Designing a nanobody against an actinomycete plasmid activator

The starting design was a nanobody modelled against the plasmid replication, integration and excision activator from Actinomycetes. All structures and binding outcomes described here came from computation, with no experimental measurement behind them.

Target sequence: MAIQGPIPVTYAMVFPHGCYVVGEVEPVKDFDASAGGRFVQARDKQTGELVWQVAVMDGDPTLKPAQKTVAVKILAPVQPVPPQPMPGLPFTPVEFDGVSITPYVNAAGRLAYSIKVREMHAPRQNAQPVQTASSKASAGRDAA

Starting nanobody: EVQLVESGGGLVQAGGSLRLSCVASGINISTDLLAWYRQPPGNERDWVATILHDIPKYADSVKGRFTVSRDNAKNTLYLQMNSLEPEDTATYYCWDGRFQIWGQGTLVTVSS

The two are predicted to dock like this:
Amino acid sequence: MAIQGPIPVTYAMVFPHGCYVVGEVEPVKDFDASAGGRFVQARDKQTGELVWQVAVMDGDPTLKPAQKTVAVKILAPVQPVPPQPMPGLPFTPVEFDGVSITPYVNAAGRLAYSIKVREMHAPRQNAQPVQTASSKASAGRDAA
Amino acid sequence: EVQLVESGGGLVQAGGSLRLSCVASGINISTDLLAWYRQPPGNERDWVATILHDIPKYADSVKGRFTVSRDNAKNTLYLQMNSLEPEDTATYYCWDGRFQIWGQGTLVTVSS
Repeated sequence: MAIQGPIPVTYAMVFPHGCYVVGEVEPVKDFDASAGGRFVQARDKQTGELVWQVAVMDGDPTLKPAQKTVAVKILAPVQPVPPQPMPGLPFTPVEFDGVSITPYVNAAGRLAYSIKVREMHAPRQNAQPVQTASSKASAGRDAA
Repeated sequence: EVQLVESGGGLVQAGGSLRLSCVASGINISTDLLAWYRQPPGNERDWVATILHDIPKYADSVKGRFTVSRDNAKNTLYLQMNSLEPEDTATYYCWDGRFQIWGQGTLVTVSS
């Protein structure tokens, strides 16, 4: 099998129920280069760009508690800034562009996926289809 | 069309209770971050409560008095308001964070 690099996918394929930032955007440590006690931020092997990470809560209602929060890696030259949060809200709704996944075998011997993205931004209004797309619902009513 | 429509507001005496409803149409809200906000007369919109999955969170001013819940079968968000105080007087709005949609609001007036 030749698939070993990032596999481009759409945002909706990964987060069909949306997702929400639940933490801070932090730099990812390069453990080998940081062995001298100095923090060295990791760079992506494919692009050479700095790697950032943010925890998001998946909107999928069928996930067990341990599966609801997932790390998303962001490849960017400067620290990404999440969308402006709503006042008082502990979560920030987000969408991602330039999404790719890399399959790997985790420490438990199971298939897992690393999620990398190029951009993080606020959800676009009326842009999210789950079971019924807004544009599909409009077009389907008119049979166009 | 996609809408959130609040109802259940009205005039109530201090110490009373009300239950607000927010009915969604055109979207399924069962997986969404949902919130209640309120706007007191002459003031800015304040966060009241939120629910995501099974986890509610509350502003300190309403904690212990208000309960947010969701009925997925009715596609409806609720706010149970107990021990109402005159300071709870406001227009109450529901909000869906996934679709970035506000309802039109329902007025709650708490008299002394």

Residues are numbered sequentially along each chain, without an antibody numbering scheme. The nanobody's framework residues Tyr37, Trp47 and Trp102, together with Thr50, Lys57 and Trp95, lay against a largely nonpolar target loop running from Met86 to Pro93. Its Leu33 and Leu52 met the target's Tyr20, on a strand, while CDR3 reached the target's Pro16, His17 and Pro123. Each design below was made from the best one so far, called the baseline, and compared with it.

Design 1. Leu52Ala shortened a CDR2 side chain that rested against the target's Tyr20 and Phe91. The design was predicted to bind much worse. No reliable binding pose emerged, probably because a single methyl group could not fill the space beside the two aromatic rings.

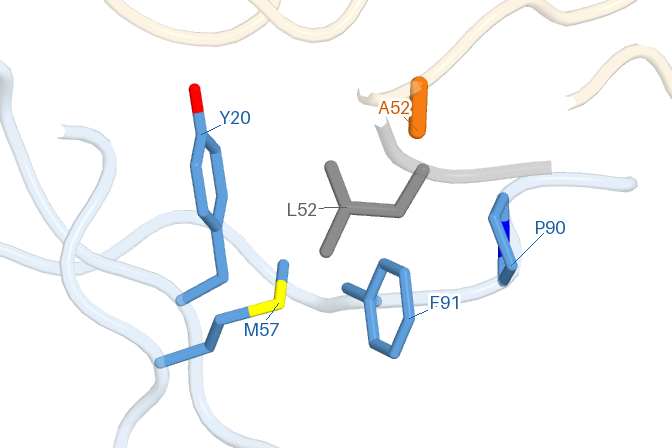
Leu52Ala near target Tyr20, Met57 and Phe91, with the old side chain gray, the new one orange and the target's residues blue. These views use one predicted model apiece and draw its polar contacts as dashes; only those that persist from model to model count as bonds in the text.

Design 2. Leu52Tyr placed an aromatic residue at the same site, next to target Tyr20 and Phe91. Predicted binding was worse, and again the pose was uncertain. A rigid ring with a polar tip may have suited this space less well than leucine's compact branch. The starting design remained the baseline.

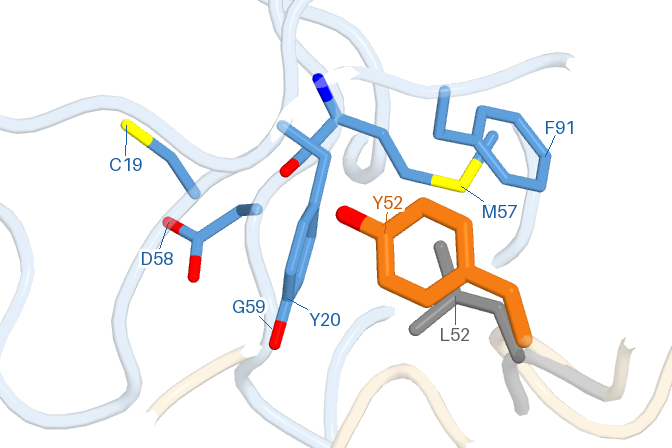
Leu52Tyr laid onto the earlier pose, near target Tyr20, Met57 and Phe91.

Design 3. Asp32His/Gln100Leu changed a CDR1 residue that grazed target Tyr20 and a CDR3 residue that leaned on target Pro123. The pair was predicted to bind better and became the baseline. Both new residues kept the old contacts, but the nanobody shifted, bringing its Trp47, Thr50 and Ile55 against target Pro90, Phe91 and Met57, respectively. Leucine plausibly suited a proline surface better than a polar amide did, although the two mutations' contributions could not be separated.

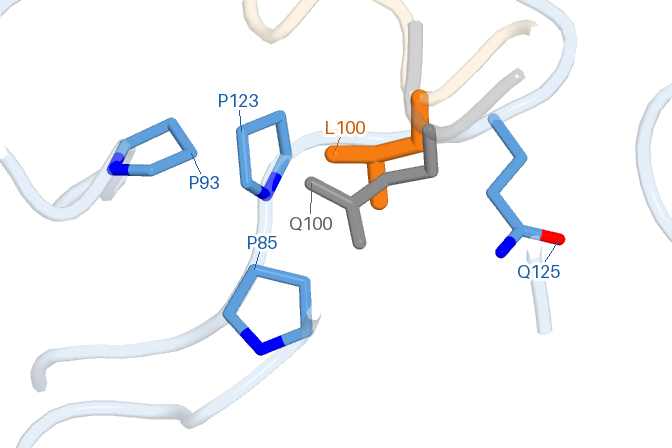
Gln100Leu with target Pro85, Pro93, Pro123 and Gln125.

Design 4. Ile101Trp enlarged a CDR3 residue that had no consistent contact with the target. The model predicted better binding, and the mutation was carried forward. Trp101 reached target Gln128, and the pose moved: binder Thr31 gained target Gly59 and binder Ile55 gained target Phe91, while binder Trp95 left target Pro93. The benefit may have come from this reseating more than from the tryptophan's own contact.

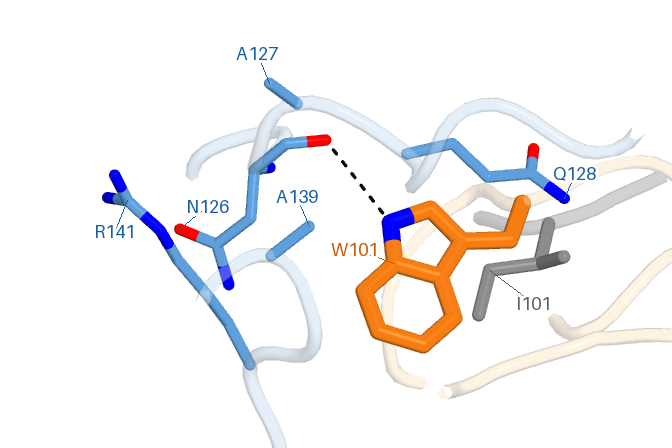
Ile101Trp with target Asn126, Ala127 and Gln128.

Design 5. Leu33Tyr/Phe99Met altered two loops. In CDR1, Leu33 had touched target Tyr20, Phe91 and Pro93 and made a backbone hydrogen bond to Tyr20; in CDR3, Phe99 only brushed target Gln125 and Asn126. This design was predicted to bind far worse. Tyr33 still lay among target Tyr20, Leu89 and Phe91, but traded the bond to Tyr20 for one to the Phe91 backbone, and binder Ile55 lost its contacts. Crowding by tyrosine was a possible cause, though Met99, still at the margin, could not be excluded.

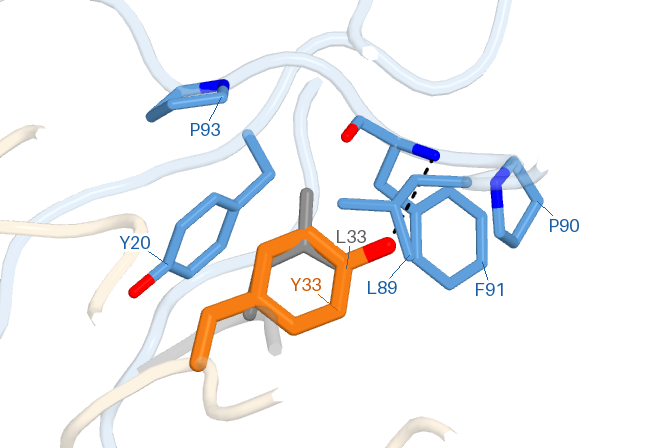
Leu33Tyr with target Tyr20, Leu89, Phe91 and Pro93.

Design 6. Arg98Tyr replaced the CDR3 arginine that hydrogen-bonded to the backbone of target Pro16 and lay along His17 and Gly18. Predicted binding became much worse. Tyr98 only skimmed target Gly18, Tyr20 and Pro123, and several contacts elsewhere disappeared. Arginine's long, flexible chain can deliver hydrogen-bond donors to a backbone carbonyl, a reach that the stiff ring apparently could not reproduce.

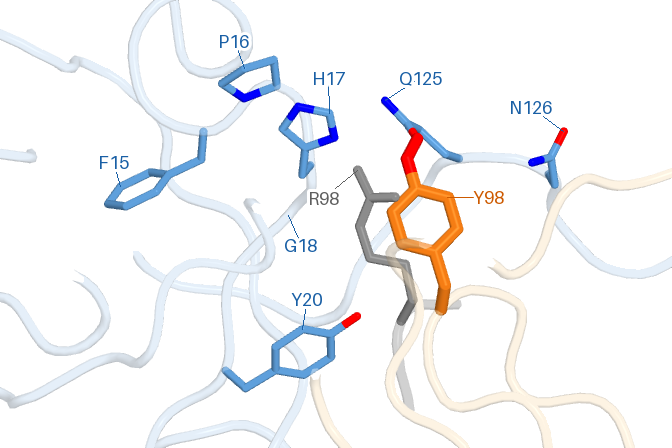
Arg98Tyr with target Pro16, His17, Gly18 and Tyr20.

Design 7. Leu52Trp returned to the CDR2 leucine, which now touched target Met57 as well as Tyr20 and Phe91. The result was predicted to bind far worse. Tryptophan met the same three residues, but the nanobody shifted and its Thr31 came away from target His17 and Gly59. With smaller and larger replacements all faring worse, this site seemed to select for leucine's size and shape.

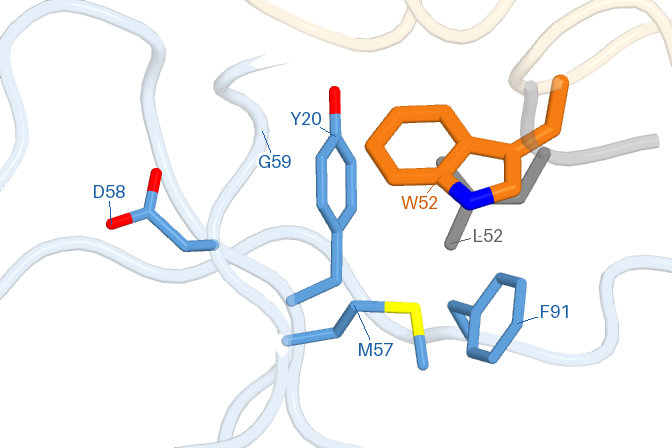
Leu52Trp with target Tyr20, Met57 and Phe91.

Design 8. Gly97Thr added a side chain where CDR3 passed lightly over target Tyr20, Pro93 and Pro123. It was predicted to bind worse. Thr97 picked up target Leu89, but binder Trp95 lost that same partner and binder Arg98 lost its hydrogen bond to target Pro16. Glycine's small size or backbone freedom probably let its neighbors settle into place.

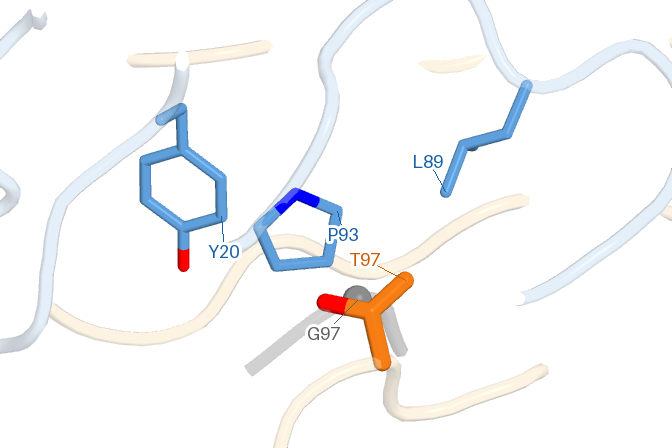
Gly97Thr with target Tyr20, Leu89 and Pro93.

Design 9. Trp101Ser swapped the large ring resting on target Gln128 for a small polar group. Predicted binding was about the same, and the baseline kept Trp101. Serine made only a glancing contact with target Thr132, while binder Thr31 gained a backbone hydrogen bond to target Tyr20. The Gln128 contact therefore looked dispensable, and the contacts did not explain why isoleucine had done less well here.

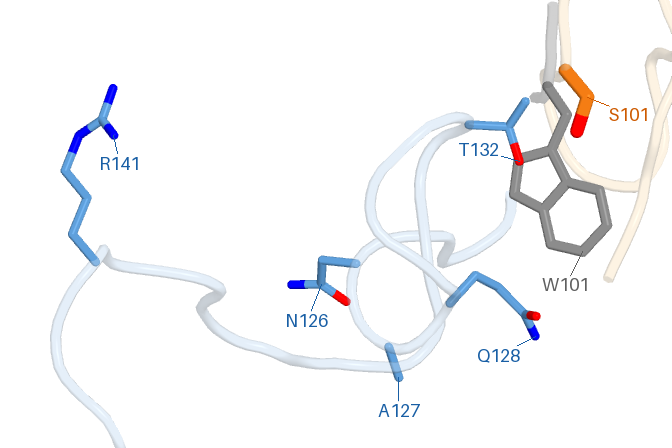
Trp101Ser with target Ala127, Gln128 and Thr132.

Design 10. Leu100Ile moved the branch point of a side chain nestled against target Pro85, Pro123 and Gln125. Despite the identical composition, the design was predicted to bind much worse. Ile100 touched only target Pro93, and binder Arg98 lost its bond to the Pro16 backbone, forming a salt bridge with target Glu95. Branching next to the backbone may have rearranged CDR3, at a cost the new salt bridge did not repay.

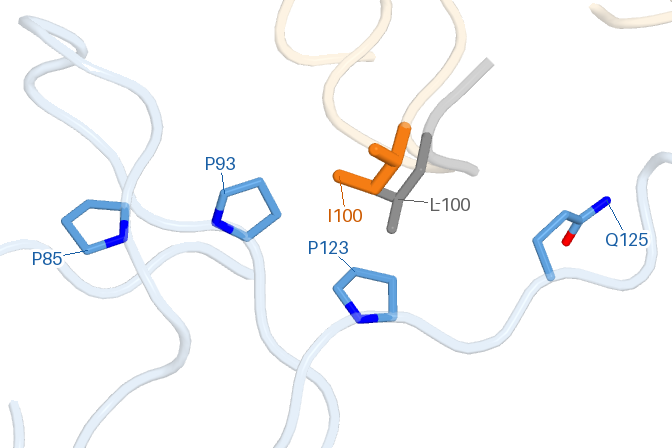
Leu100Ile with target Pro85, Pro93, Pro123 and Gln125.

Design 11. Arg98Glu reversed the charge of the residue lying along target Pro16, His17 and Gly18. Far worse binding was predicted, with no dependable pose. Glutamate is shorter than arginine and, when charged, cannot donate a hydrogen bond to a backbone carbonyl, so it probably failed to anchor the loop.

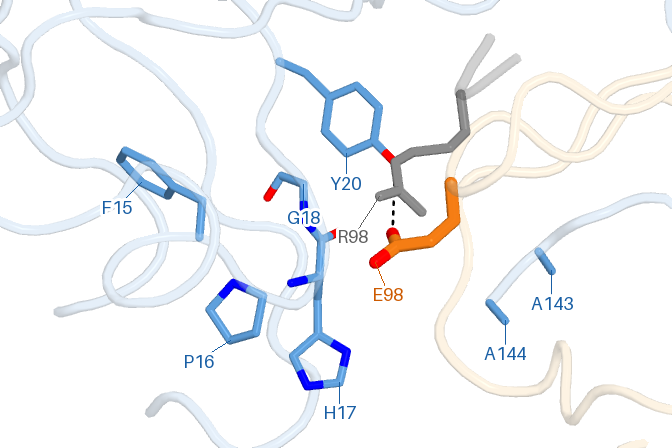
Arg98Glu with target Pro16, His17 and Gly18.

Design 12. Phe99Arg/Leu100Ile combined a change at the residue brushing target Gln125 and Asn126 with one at the leucine on target Pro85, Pro123 and Gln125. The combination was predicted to bind far worse. Arg99 stayed peripheral, and Ile100 made only faint contacts. Since isoleucine alone had already been costly, it could account for the loss; arginine offered no evident rescue.

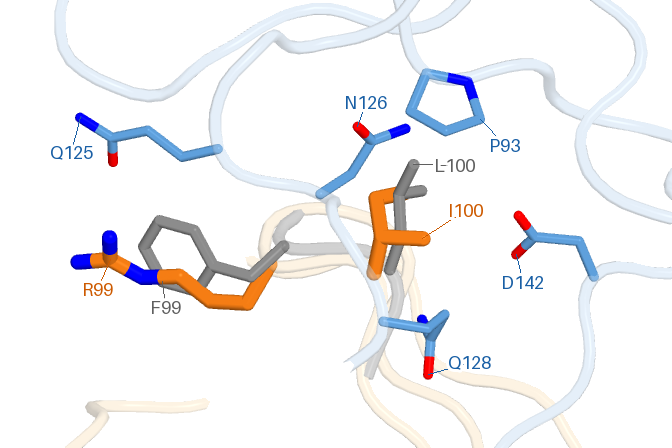
Phe99Arg/Leu100Ile near target Pro93, Gln125, Asn126 and Gln128, with the old binder laid onto the new pose.

Design 13. Arg98Ile/Trp101Thr replaced both the arginine bonded to target Pro16 and the tryptophan on target Gln128. Predicted binding was again much worse, and the nanobody could not be placed with confidence. Position 101 had tolerated serine, whereas the other Arg98 replacements had been costly, so loss of the arginine was the likelier cause.

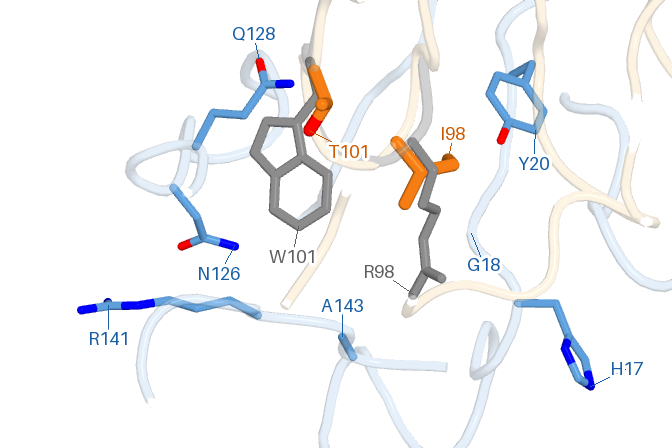
Arg98Ile/Trp101Thr laid onto the earlier pose, near target His17, Gly18 and Gln128.

Design 14. Leu100Val shortened the side chain that contacted target Pro85, Pro123 and Gln125. The design was predicted to bind far worse, leaving design 4 as the baseline. Val100 merely grazed target Gln128, and contacts in CDR1 and CDR2 were lost too. Valine shares isoleucine's branch next to the backbone, which suggested that this position needed leucine's shape as well as its nonpolar character.

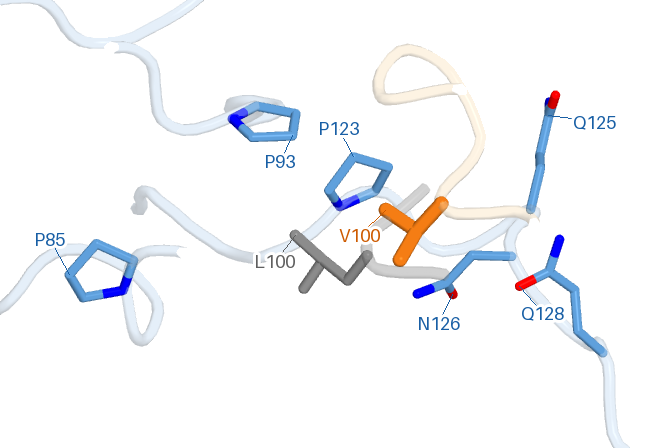
Leu100Val with target Pro85, Pro123, Gln125 and Gln128.

Design 15. Thr31Ser removed a methyl group from a CDR1 residue touching target His17, Gly59 and Pro61. This design was predicted to bind better and took over as the baseline. Ser31 retained only the His17 contact, so added packing could not explain the gain. A smaller residue may simply have fitted more easily between these target loops.

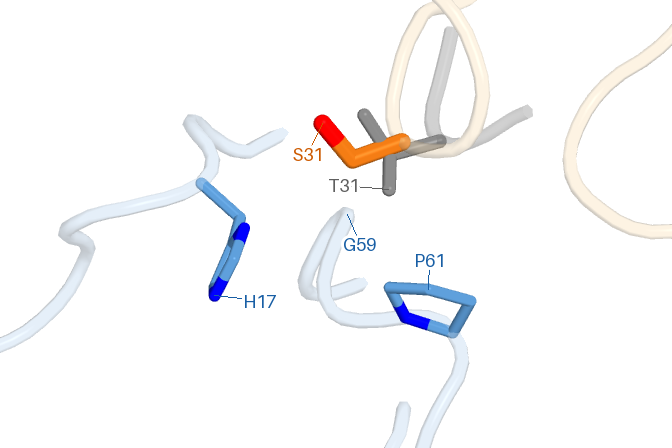
Thr31Ser with target His17, Gly59 and Pro61.

Design 16. Ser31Ile put a larger, nonpolar side chain at that position beside target His17. The prediction was for much worse binding. Ile31 reached target Pro61 as well, but the pose shifted, separating binder Arg98 from target Gly18 and binder Leu100 from target Pro85. The order of serine, then threonine, then isoleucine suggested that bulk here interfered with the fit elsewhere.

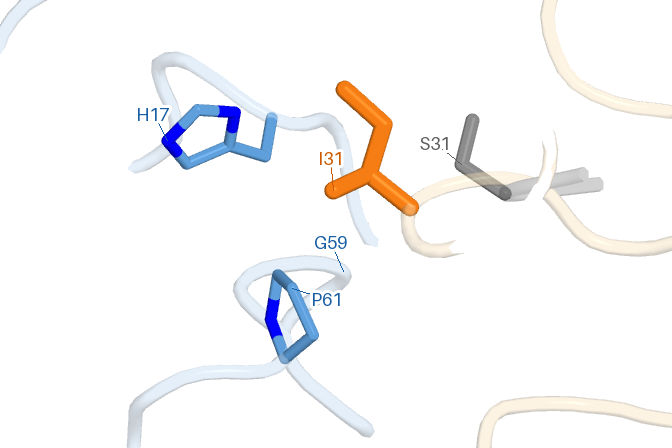
Ser31Ile with target His17, Gly59 and Pro61.

Design 17. Thr50Met/Pro56Glu changed two CDR2 residues: Thr50 rested on target Pro90, while Pro56 had no stable partner. Together they were predicted to bind better, and both entered the baseline. Met50 spread across target Leu89, Pro90 and Phe91, and Glu56 stayed clear of the target. Methionine's flexible, nonpolar chain plausibly suited that hydrophobic loop, but removing the proline could also have helped by freeing the CDR2 backbone.

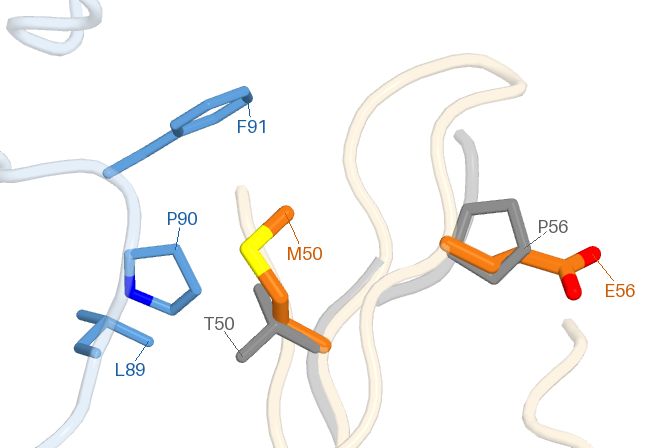
Thr50Met/Pro56Glu near target Leu89, Pro90 and Phe91, with the old binder laid onto the new pose.

Design 18. His53Gln/Trp101Met replaced a CDR2 histidine that touched target Met57, Gly59 and Lys68 and bonded to the Asp58 backbone, along with the tryptophan, now only skimming target Ala127. The pair was predicted to bind worse. Gln53 kept the Asp58 bond and added others to target Gly59 and Lys68, but left Met57; Met101 found no lasting partner. Binder Leu33 and Lys57 also lost target Phe91. The extra hydrogen bonds may not have offset the lost packing, though neither mutation was tested alone.

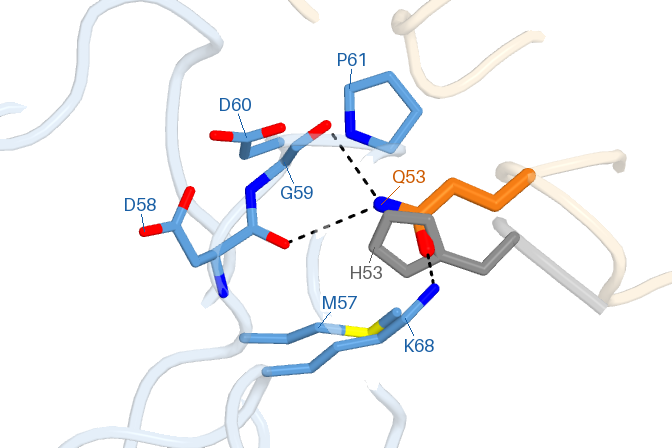
His53Gln with target Met57, Asp58, Gly59, Pro61 and Lys68.

Design 17 was the best overall, carrying Thr31Ser/Asp32His/Thr50Met/Pro56Glu/Gln100Leu/Ile101Trp. It was predicted to bind far better than the start, with a confidently modelled interface.

Final nanobody: EVQLVESGGGLVQAGGSLRLSCVASGINISSHLLAWYRQPPGNERDWVAMILHDIEKYADSVKGRFTVSRDNAKNTLYLQMNSLEPEDTATYYCWDGRFLWWGQGTLVTVSS

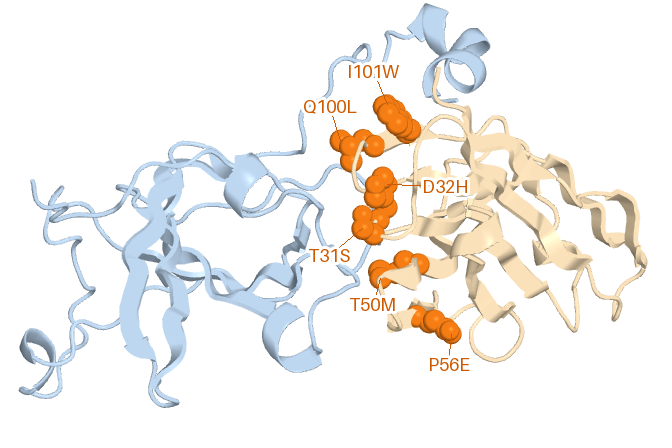
The final complex, with the target pale blue, the binder pale orange and the side chains that differ from the start shown as orange spheres.

The predictions favored a binder that covered the target's Met86 to Pro93 loop and neighboring Tyr20 and Met57 with closely fitted, mostly nonpolar side chains. Binder Leu33, Met50, Leu52 and Ile55 supplied that surface, supported by Tyr37, Trp47, Trp95 and Trp102, which were never varied. The clearest preferences were for leucine at binder positions 52 and 100 and arginine at 98, reaching the target's Pro16 backbone. A small serine was favored at 31 and glycine at 97, while position 101 accepted either tryptophan or serine. Evidence for Leu33, Met50 and His53 was weaker because it came from paired mutations.

The predictions argued against shrinking position 52 or making it aromatic, adding bulk at 31 or 97, branching next to the backbone at 100, and replacing Arg98. A new local contact was seldom worth disturbing the fit of the rest of the interface.